# Supplementary Note: Stepwise mutation of a 63-residue minibinder against homogentisate 1,2-dioxygenase

The target is homogentisate 1,2-dioxygenase from unclassified Asticcacaulis.

Target sequence: MRVGLILAITAFAPLAHAEDATKPATCAAPSDDNLPASWAAWKATQSLVPATDAAKSPDVTPGHAYALTLSPVAQIIYPVSADKPLVANTFGGLLSLKLAEGGTYGIALDGKAWIDVVKDGAIVKSVSHDHGPACTTVRKTVDFKLDPGLYAIQIANAPVANLKLAIISK

Starting binder sequence: QPILSDAEKREIKRQLKELALRDPGQFNDLLRQAREAGNTQYIALFFAAGQEVEDEDPEFYKN

Folding the sequences together gives this model.
Amino acid sequence: MRVGLILAITAFAPLAHAEDATKPATCAAPSDDNLPASWAAWKATQSLVPATDAAKSPDVTPGHAYALTLSPVAQIIYPVSADKPLVANTFGGLLSLKLAEGGTYGIALDGKAWIDVVKDGAIVKSVSHDHGPACTTVRKTVDFKLDPGLYAIQIANAPVANLKLAIISK
Amino acid sequence: QPILSDAEKREIKRQLKELALRDPGQFNDLLRQAREAGNTQYIALFFAAGQEVEDEDPEFYKN
């Protein structure tokens, strides 16, 4: 048994993608001053340290934005395995979200990260994603259709530890 | 655990990359098991495979 642990592991495959060079969506100076009223929370953040253990997950609520300090992914015990392979030297964290009302919610980020929303031990599939309002600091929005209840937000593979996150009712 | 040769590491990483694309959940579960066992050679191979999958898929904004 020379490759011991590998005998417990099954086989694998890869992907690739092309890059846009000079798209016309130029923005010399991103500004949040003209965000629609539904994004008002994006402009006022509160500091938050997402957990590395789900039992210690801090609460987040819709209508607020958070300046997150993330932890190395190697330190995080994800309660549900992330739906993206974890990448070395990236950052993440765990949050708790309690919803009183159902609806479509956008999780908005000012940077790169993978987002999984978890309900009762299962990943909720996103319904759409986009780059957010043009020429603002919003870089990614992932939309979820959620019933009332308690959710976990799992953050993975952020290339830097500082990340702004908001939950926007849509 | 014997020290893995470079050829063994390349083959294990190839298999881990295929797993990462086919079943990311199982990839991460096995990584968790390698961490619990303290298997530093395998932990390094898991992270190297994950990094290569991410580098080969530039569509960061899709979720």
């Amino acid at each position: 048994m020379r490759v011991g642990l590998i005998l417990a592991i099954t086989a694998f495959a890869p992907l690739a993608h092309a890059e846009d060079a000079t798209k016309p969506a130029t923005c010399a100076a991103p500004s949040d001053d003209n965000l629609p009223a539904s994004w008002a929370a994006w402009k006022a953040t509160q500091s938050l340290v997402p957990a590395t253990d789900a039992a210690k997950s801090p609460d987040v609520t819709p209508g607020h934005a958070y300046a997150l300090t993330l932890s190395p992914v190697a330190q995080i015990i994800y309660p549900v395995s992330a739906d993206k392979p974890l990448v070395a030297n990236t950052f993440g964290g765990l949050l708790s979200l309690k919803l009183a009302e159902g609806g479509t919610y956008g999780i908005a980020l000012d940077g790169k990260a993978w987002i999984d929303v978890v309900k009762d031990g299962a990943i909720v599939k996103s319904v759409s994603h986009d780059h957010g309002p043009a020429c603002t600091t919003v870089r990614k929005t992932v939309d979820f259709k959620l019933d009332p209840g308690l959710y976990a937000i799992q953050i993975a593979n952020a290339p830097v530890a500082n990340l702004k996150l908001a939950i926007i009712s849509k | 655990q014997p020290i893995l040769s470079d050829a063994e590491k390349r083959e294990i990483k190839r298999q881990l990359k295929e797993l990462a694309l086919r079943d990311p959940g199982q990839f991460n579960d096995l990584l968790r098991q390698a961490r619990e066992a303290g298997n530093t050679q395998y932990i390094a191979l898991f992270f190297a495979a994950g990094q290569e999958v991410e580098d080969e898929d530039p569509e960061f904004y899709k979720n």

Every structure and every binding effect described here is a computational prediction; none has been measured in a laboratory.

## 1. p.Ile12Met

The first design carries p.Ile12Met, in helix 1 of the binder. If p.Ile12Met is tested, it is predicted to come out about level with the template, meaning the best design so far, which here is the starting sequence. Neither version is placed reliably against the target, so no contact can be assigned to Ile12 or to Met12. The change exchanges one mid-sized hydrophobic side chain for another, more flexible one, and this similarity may be why little changes. The starting sequence stays the template.

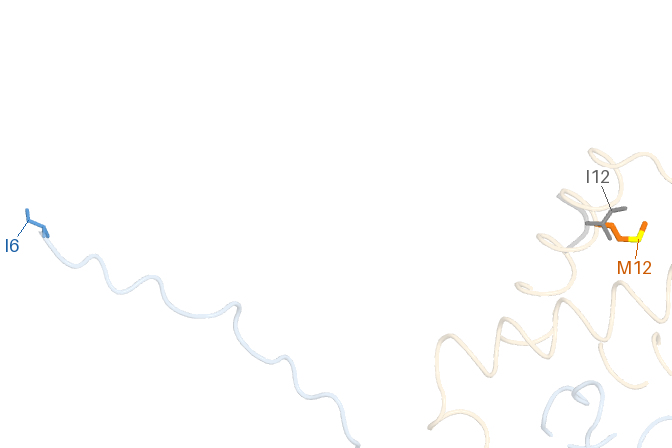
Close-up of p.Ile12Met, with the old side chain in gray, the new one in orange and target residue Ile6 in blue. Throughout, dashed lines are the polar contacts of just the one model drawn; the text goes by what most predictions agree on, which may be fewer bonds.

## 2. p.Gly50Ala/p.Asn63Gln

This design combines p.Gly50Ala, in helix 3, with p.Asn63Gln, at the last residue of the C-terminal loop. When the pair is applied, predicted contact with the target should strengthen greatly. The template has no dependable pose, whereas the new design has one. In it, Ala50 rests on target Val87. Gln63 packs against target Trp114, Ile115, Lys140 and Val142, its side chain hydrogen-bonds to Lys140 and to the backbone of Ile115, and its own backbone hydrogen-bonds to Ser126. Glutamine's longer amide side chain may reach partners that asparagine does not, but the two mutations are not separated here. The design becomes the template.

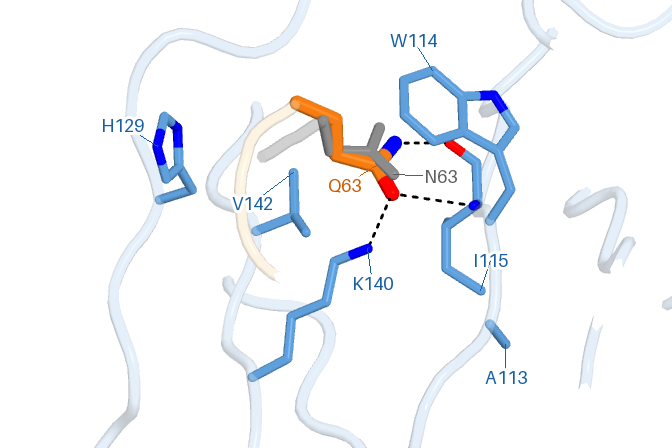
Close-up of p.Asn63Gln, with target residues Ala113, Trp114, Ile115, His129, Lys140 and Val142.

## 3. p.Asn28His/p.Phe47Gly

Here p.Asn28His in helix 2 is paired with p.Phe47Gly in helix 3. What the pair does, basically, is reduce predicted binding by a large margin. In the template, the side chain of Asn28 hydrogen-bonds to the backbone of target Ala82, Lys84 and Leu86 and also packs on Leu86, while Phe47 lies against Val87 and Ala88. With His28 and Gly47 the model no longer settles on a reliable pose. Losing the compact amide of Asn28, which the bulkier histidine ring does not reproduce, may contribute, though the share of each mutation is unknown. The template is unchanged.

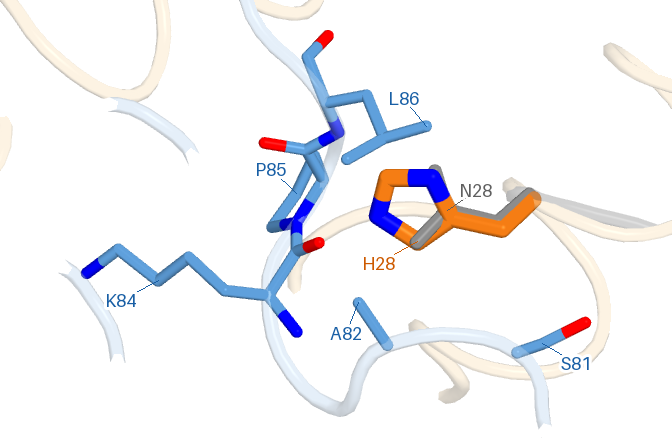
Close-up of p.Asn28His, the variant laid onto the earlier design's pose, with target residues Ser81, Ala82, Lys84, Pro85 and Leu86.

## 4. p.Gln51Trp/p.Phe60Glu

The next design joins p.Gln51Trp, in helix 3, to p.Phe60Glu, in the C-terminal loop. Introducing the pair into the binder sharply decreases its predicted affinity for the target. In the template, Gln51 makes only slight contact with target Val87. Phe60 does more: it packs on Lys112, Arg139 and Lys140, and its backbone hydrogen-bonds to Lys140. None of this is reliably placed in the variant. Glutamate could in principle attract these basic residues, but it lacks phenylalanine's broad aromatic surface, which may matter more here. Because Trp51 arrives at the same time, the loss cannot be assigned to either mutation. The template is kept.

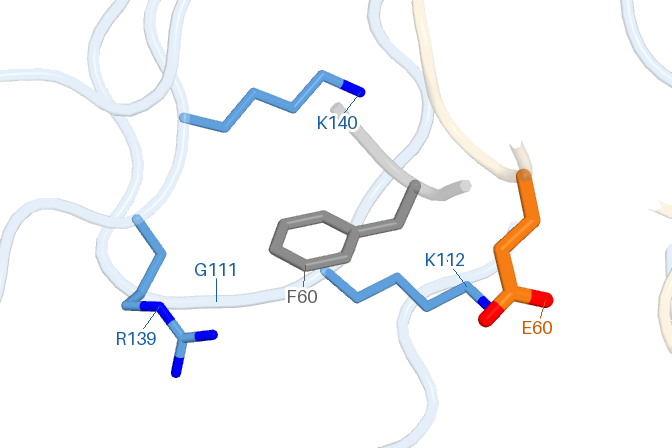
Close-up of p.Phe60Glu, the variant laid onto the earlier design's pose, with target residues Gly111, Lys112, Arg139 and Lys140.

## 5. p.Ala20Phe/p.Pro24Val

This design changes the end of helix 1 with p.Ala20Phe and the start of helix 2 with p.Pro24Val. With both mutations, the binder is predicted to bind the target much less tightly. In the template, Ala20 touches target Pro85, and Pro24 packs on Asp83, Lys84 and Pro85, so both sit against the same target loop. The variant has no dependable pose. Phenylalanine is far larger than alanine and may not fit where Ala20 meets Pro85, but the valine change could be equally responsible. The template is retained.

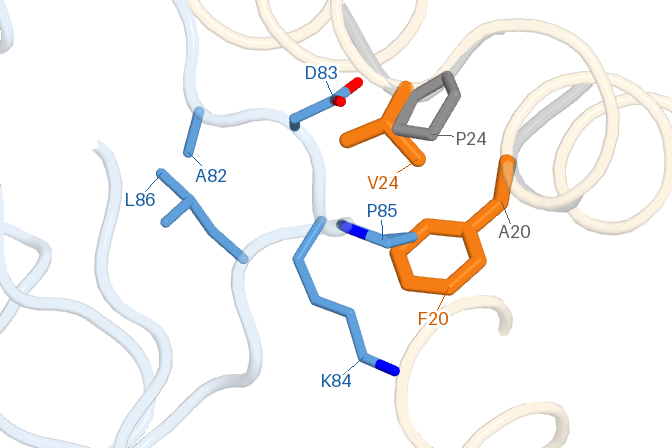
Close-up of p.Pro24Val and p.Ala20Phe, the variant laid onto the earlier design's pose, with target residues Ala82, Asp83, Lys84, Pro85 and Leu86.

## 6. p.Phe47Gln

A single mutation, p.Phe47Gln, is made in helix 3. If p.Phe47Gln is tested, it is predicted to come out ahead of the template. Phe47 packs on target Val87 and Ala88; Gln47 keeps only the Ala88 contact. The whole pose shifts, and two contacts in the C-terminal loop disappear: Phe60 with Arg139, and Tyr61 with Lys140. The listed contacts therefore shrink while the prediction improves, and they do not explain the gain. What can be said is that an aromatic side chain is not required at position 47. The design becomes the template.

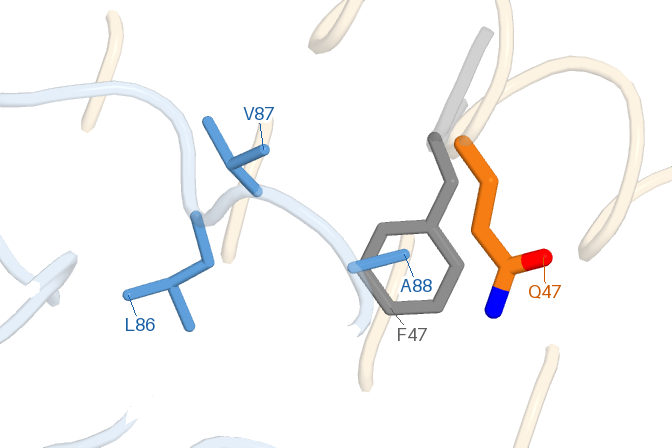
Close-up of p.Phe47Gln, with target residues Leu86, Val87 and Ala88.

## 7. p.Ala7Gly/p.Glu54Lys

Two distant sites change together: p.Ala7Gly in helix 1 and p.Glu54Lys in helix 3. When the pair is applied, predicted contact with the target should strengthen greatly. Residue 7 has no lasting contact with the target before or after. Glu54 packs on target Val87 and forms a salt bridge with Lys112; Lys54 keeps the packing but gives up the salt bridge. The pose shifts again, so that Phe60 now reaches Val87 and Asn157 and Tyr61 reaches Ala113, while Gln63 stops packing on Lys140. The new aromatic contacts may outweigh the lost salt bridge, but which mutation brings them about is not resolved. The design becomes the template.

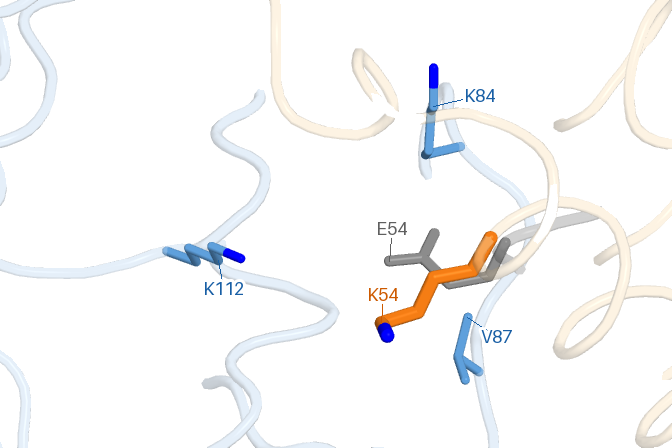
Close-up of p.Glu54Lys, with target residues Lys84, Val87 and Lys112.

## 8. p.Gln63Leu

The C-terminal residue is changed alone, by p.Gln63Leu. What p.Gln63Leu does, basically, is reduce predicted binding by a large margin. In the template, Gln63 packs on target Trp114, Ile115 and Val142, its side chain hydrogen-bonds to Lys140 and to the backbone of Ile115, and its backbone hydrogen-bonds to Ser126. Leu63 retains none of these and has only a backbone hydrogen bond to His129. A new contact between Asn28 and Pro85 does not make up for the loss. The likely reason is that leucine has no polar group with which to replace the amide's hydrogen bonds. The template is unchanged.

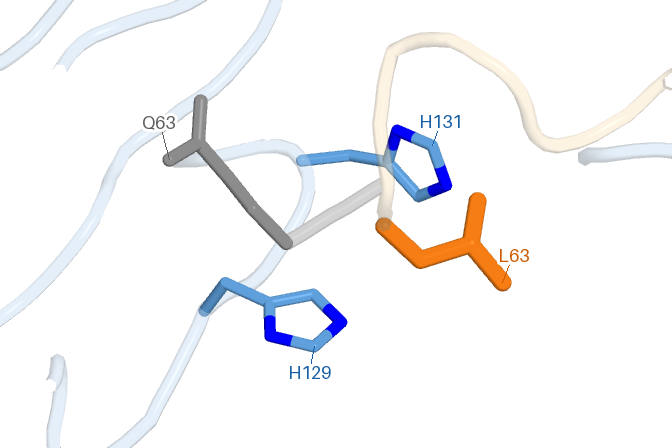
Close-up of p.Gln63Leu, the old binder laid onto the new pose, with target residues His129 and His131.

## 9. p.Pro24Ile

At the start of helix 2, p.Pro24Ile is tested alone. Introducing it into the binder sharply decreases its predicted affinity for the target. The local contacts hardly suggest this: Pro24 packs on target Asp83 and Lys84, and Ile24 packs on both and on Pro85 as well. The pose shifts, however. Gln63 gains packing on Lys140, while nearby Asp29 loses its hydrogen bond to Ser81. That lost bond may be part of the cause, but the contacts do not account for so large a drop. The template is kept.

## 10. p.Phe27Tyr/p.Lys54Ile

This design pairs p.Phe27Tyr in helix 2 with p.Lys54Ile in helix 3. With both mutations, the binder is predicted to bind the target much less tightly. Each new side chain keeps its predecessor's contact, Tyr27 on target Pro85 and Ile54 on Val87. The differences lie elsewhere. Asn28 loses its hydrogen bond to the backbone of Ala82 but gains packing on Pro85, Asp29 loses its bond to Ser81, and Phe60 no longer packs on Val87. The weakened polar contacts of helix 2 may underlie the result, though neither mutation can be singled out. The template is retained.

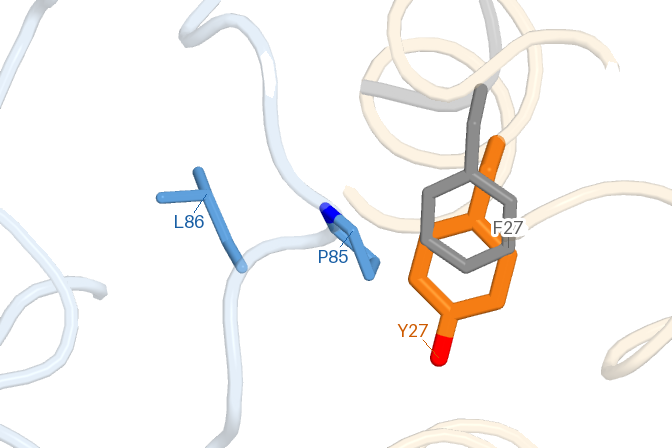
Close-up of p.Phe27Tyr, with target residues Pro85 and Leu86.

## 11. p.Val53Asp

The mutation p.Val53Asp places a charged residue in helix 3. If p.Val53Asp is tested, it is predicted to come out far behind the template. Val53 makes only a marginal contact with target Pro85, yet with Asp53 the model finds no reliable pose at all. A plausible reason is that a negative charge is poorly suited to a site facing nonpolar proline. The template is unchanged.

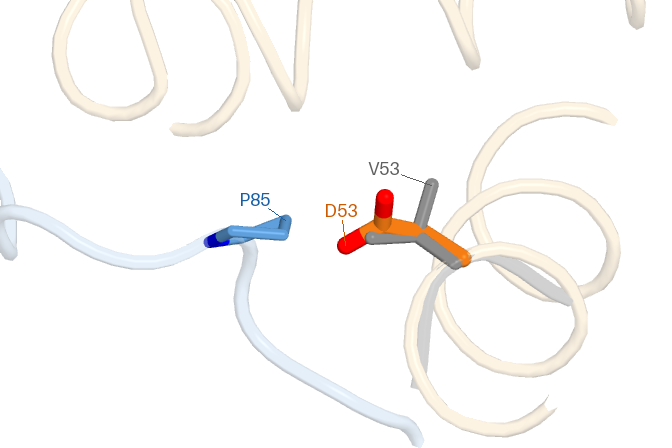
Close-up of p.Val53Asp, the variant laid onto the earlier design's pose, with target residue Pro85.

## 12. p.Ala50Leu/p.Lys62Met

Here p.Ala50Leu in helix 3 is combined with p.Lys62Met in the C-terminal loop. When the pair is applied, predicted contact with the target should weaken greatly. Ala50 packs on target Val87, and Lys62 lies only lightly against Trp114 and His129. Neither contact is reliably placed in the variant. Leucine is much bulkier than alanine and may crowd the Val87 loop, but the simultaneous change at Lys62 leaves this unproven. The template is kept.

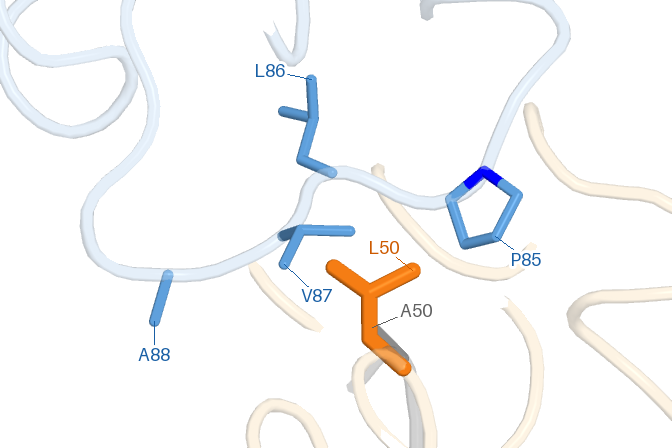
Close-up of p.Ala50Leu, the variant laid onto the earlier design's pose, with target residues Pro85, Leu86, Val87 and Ala88.

## 13. p.Phe27Trp/p.Tyr61Glu

This design joins p.Phe27Trp, in helix 2, to p.Tyr61Glu, in the C-terminal loop. What the pair does, basically, is reduce predicted binding by a large margin. Trp27 still packs on target Pro85, as Phe27 does. Tyr61 packs on Lys112, Ala113 and Asn157, its side chain hydrogen-bonds to the backbone of Asn157, and its own backbone hydrogen-bonds to Lys140. Glu61 keeps only the Lys112 packing and the backbone bond. Phe60 also loses Asn157, while Gln63 gains packing on Lys140. The missing aromatic ring at position 61 is a likely contributor, though the tryptophan change may share in the loss. The template is retained.

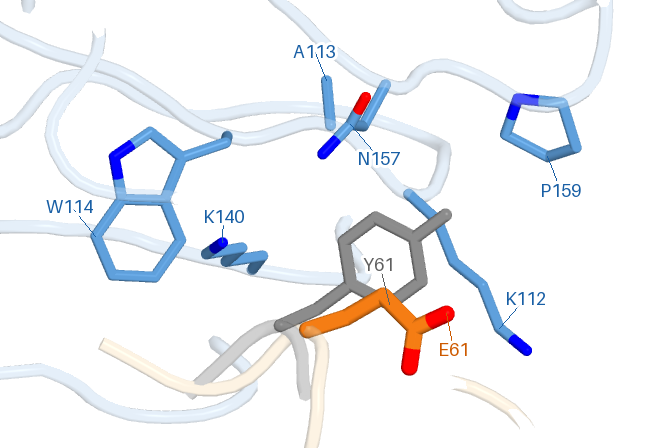
Close-up of p.Tyr61Glu, with target residues Lys112, Ala113, Trp114, Lys140, Asn157 and Pro159.

## 14. p.Tyr61Phe/p.Gln63Asn

Two conservative changes are made in the C-terminal loop, p.Tyr61Phe and p.Gln63Asn. Introducing the pair into the binder decreases its predicted affinity for the target. Phe61 keeps the packing on target Lys112, Ala113 and Asn157 and the backbone hydrogen bond to Lys140, but loses the side-chain bond to the backbone of Asn157. Asn63 keeps every hydrogen bond of Gln63 and its packing on Trp114 and Val142, but no longer packs on Ile115. The missing tyrosine hydroxyl and the shorter amide side chain may each cost something; their shares are unknown. The template is unchanged.

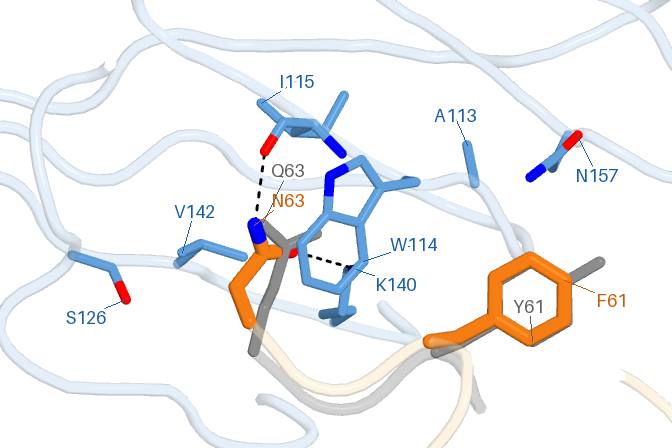
Close-up of p.Gln63Asn and p.Tyr61Phe, with target residues Ala113, Trp114, Ile115, Ser126, Lys140, Val142 and Asn157.

## 15. p.Ala50His

Helix 3 is changed at one position, by p.Ala50His. With p.Ala50His, the binder is predicted to bind the target much less tightly. Ala50 packs on target Val87; with His50 no dependable pose remains. Histidine is both larger and more polar than alanine, and its size alone may be too much for a position so close to the target loop. The template is kept.

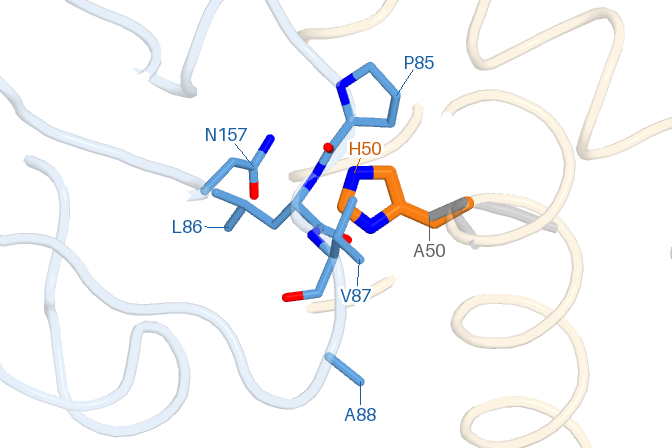
Close-up of p.Ala50His, the variant laid onto the earlier design's pose, with target residues Pro85, Leu86, Val87, Ala88 and Asn157.

## 16. p.Asp29Thr/p.Tyr61Gln

This design combines p.Asp29Thr in helix 2 with p.Tyr61Gln in the C-terminal loop. If the pair is tested, it is predicted to come out far behind the template. Asp29 hydrogen-bonds to target Ser81, and Tyr61 makes the contacts with Lys112, Ala113, Lys140 and Asn157 described above. The variant has no reliable pose in which any of them persists. Glutamine is polar but has no aromatic ring to cover this surface, a possible reason for the loss, although the change at Asp29 may also contribute. The template is retained.

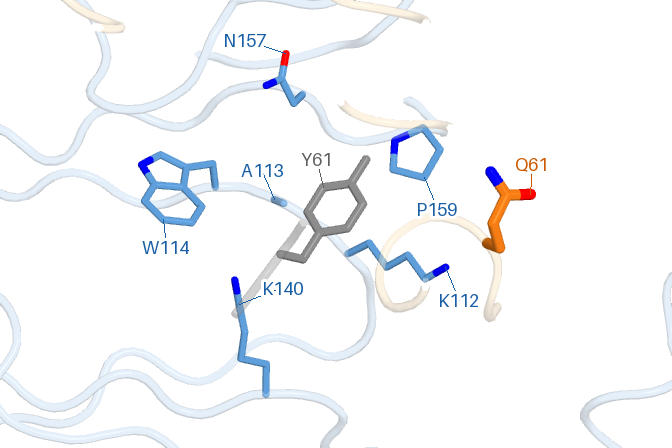
Close-up of p.Tyr61Gln, the variant laid onto the earlier design's pose, with target residues Lys112, Ala113, Trp114, Lys140, Asn157 and Pro159.

## 17. p.Val53Thr

Position 53 in helix 3 is revisited with p.Val53Thr. When p.Val53Thr is applied, predicted contact with the target should persist almost unchanged. Val53 only grazes target Pro85, while Thr53 packs on it more firmly, and Asn28 also gains packing on Pro85. These additions bring no clear predicted benefit. Threonine is close to valine in size and carries no charge, which may be why it is tolerated. The design is not carried forward, and the template is unchanged.

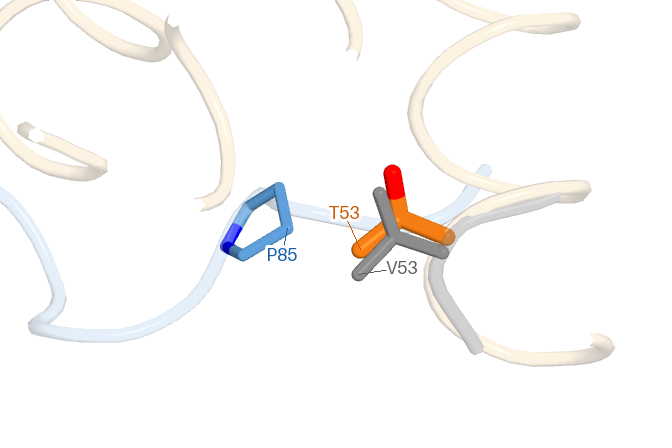
Close-up of p.Val53Thr, with target residue Pro85.

## 18. p.Tyr61Leu

The mutation p.Tyr61Leu is tested alone in the C-terminal loop. What p.Tyr61Leu does, basically, is reduce predicted binding by a large margin. The packing of Tyr61 on target Lys112, Ala113 and Asn157, and its hydrogen bonds with Lys140 and Asn157, all lack a dependable counterpart in the variant. Leucine is hydrophobic but has neither an aromatic ring nor a hydroxyl, which probably explains the drop. The template is kept.

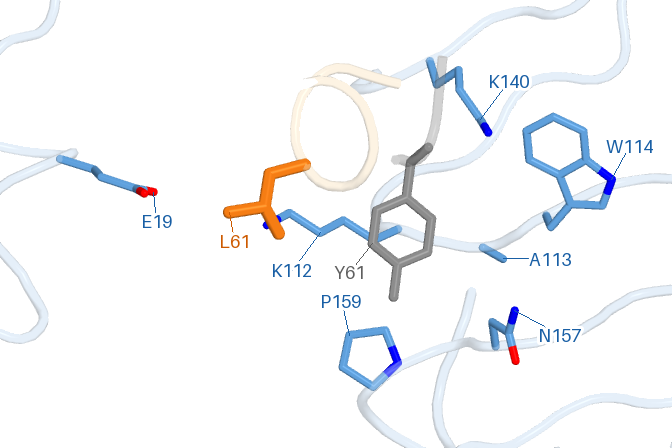
Close-up of p.Tyr61Leu, the variant laid onto the earlier design's pose, with target residues Glu19, Lys112, Ala113, Trp114, Lys140, Asn157 and Pro159.

## 19. p.Gly25Ile/p.Gln63Ile

This design pairs p.Gly25Ile, near the start of helix 2, with p.Gln63Ile at the C-terminus. Introducing the pair into the binder sharply decreases its predicted affinity for the target. Gly25 lies lightly against target Ser81 and Ala82, and Gln63 makes the packing and hydrogen bonds described above. With both isoleucines the pose is no longer reliable. Isoleucine cannot replace the hydrogen bonds of the Gln63 side chain, a likely contributor, but added bulk at Gly25 may also matter. The template is unchanged.

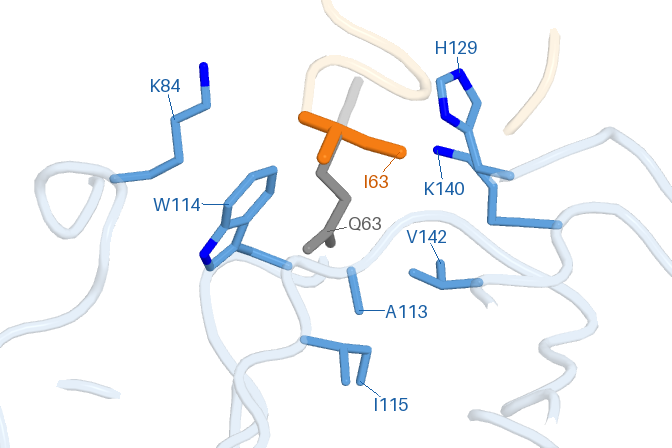
Close-up of p.Gln63Ile, with target residues Lys84, Ala113, Trp114, Ile115, His129, Lys140 and Val142.

## Final design

The best design overall is the one from section 7. It carries p.Ala7Gly/p.Phe47Gln/p.Gly50Ala/p.Glu54Lys/p.Asn63Gln relative to the starting sequence, and is predicted to bind far better than that sequence.

Final binder sequence: QPILSDGEKREIKRQLKELALRDPGQFNDLLRQAREAGNTQYIALFQAAAQEVKDEDPEFYKQ

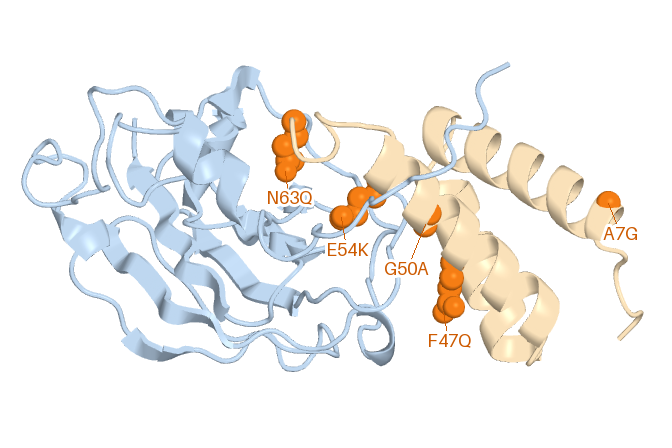
The whole final complex, with the target in pale blue, the binder in pale orange and the side chains that differ from the start as orange spheres.

## What this target wants from a binder

The predictions favor a binder that grips two regions of the target: the loop from Ser81 to Ala88, and the surface formed by Lys112 to Ile115, Ser126, Lys140, Val142 and Asn157.

The C-terminal loop of the binder covers the second region. Position 63 favors an amide side chain long enough to pack and hydrogen-bond at once. Glutamine serves best; leucine alone is strongly unfavorable, and isoleucine fails in combination. Position 61 favors tyrosine. Leucine alone is strongly unfavorable, glutamate and glutamine fail in pairs, and phenylalanine, also paired, preserves most contacts at a smaller predicted cost. Phe60 packs across both regions, and its only replacement, glutamate, fails alongside another change.

Helices 2 and 3 hold the first region. Pro24 is best left alone, since isoleucine is costly even though its contacts look sound. Asn28 and Asp29 supply hydrogen bonds worth keeping, although each was changed only in a pair. Phe27 packs on Pro85, and neither tyrosine nor tryptophan has been judged there on its own. Position 50 favors small alanine: histidine alone is strongly unfavorable, and leucine fails in a pair. Position 53 accepts valine or threonine but not aspartate. Position 47 favors glutamine over phenylalanine, for reasons the contacts do not show. The benefit of Lys54 remains tied to Gly7.

Above all, the predictions advise against bulk at position 50, negative charge at position 53, and purely hydrophobic side chains at position 63.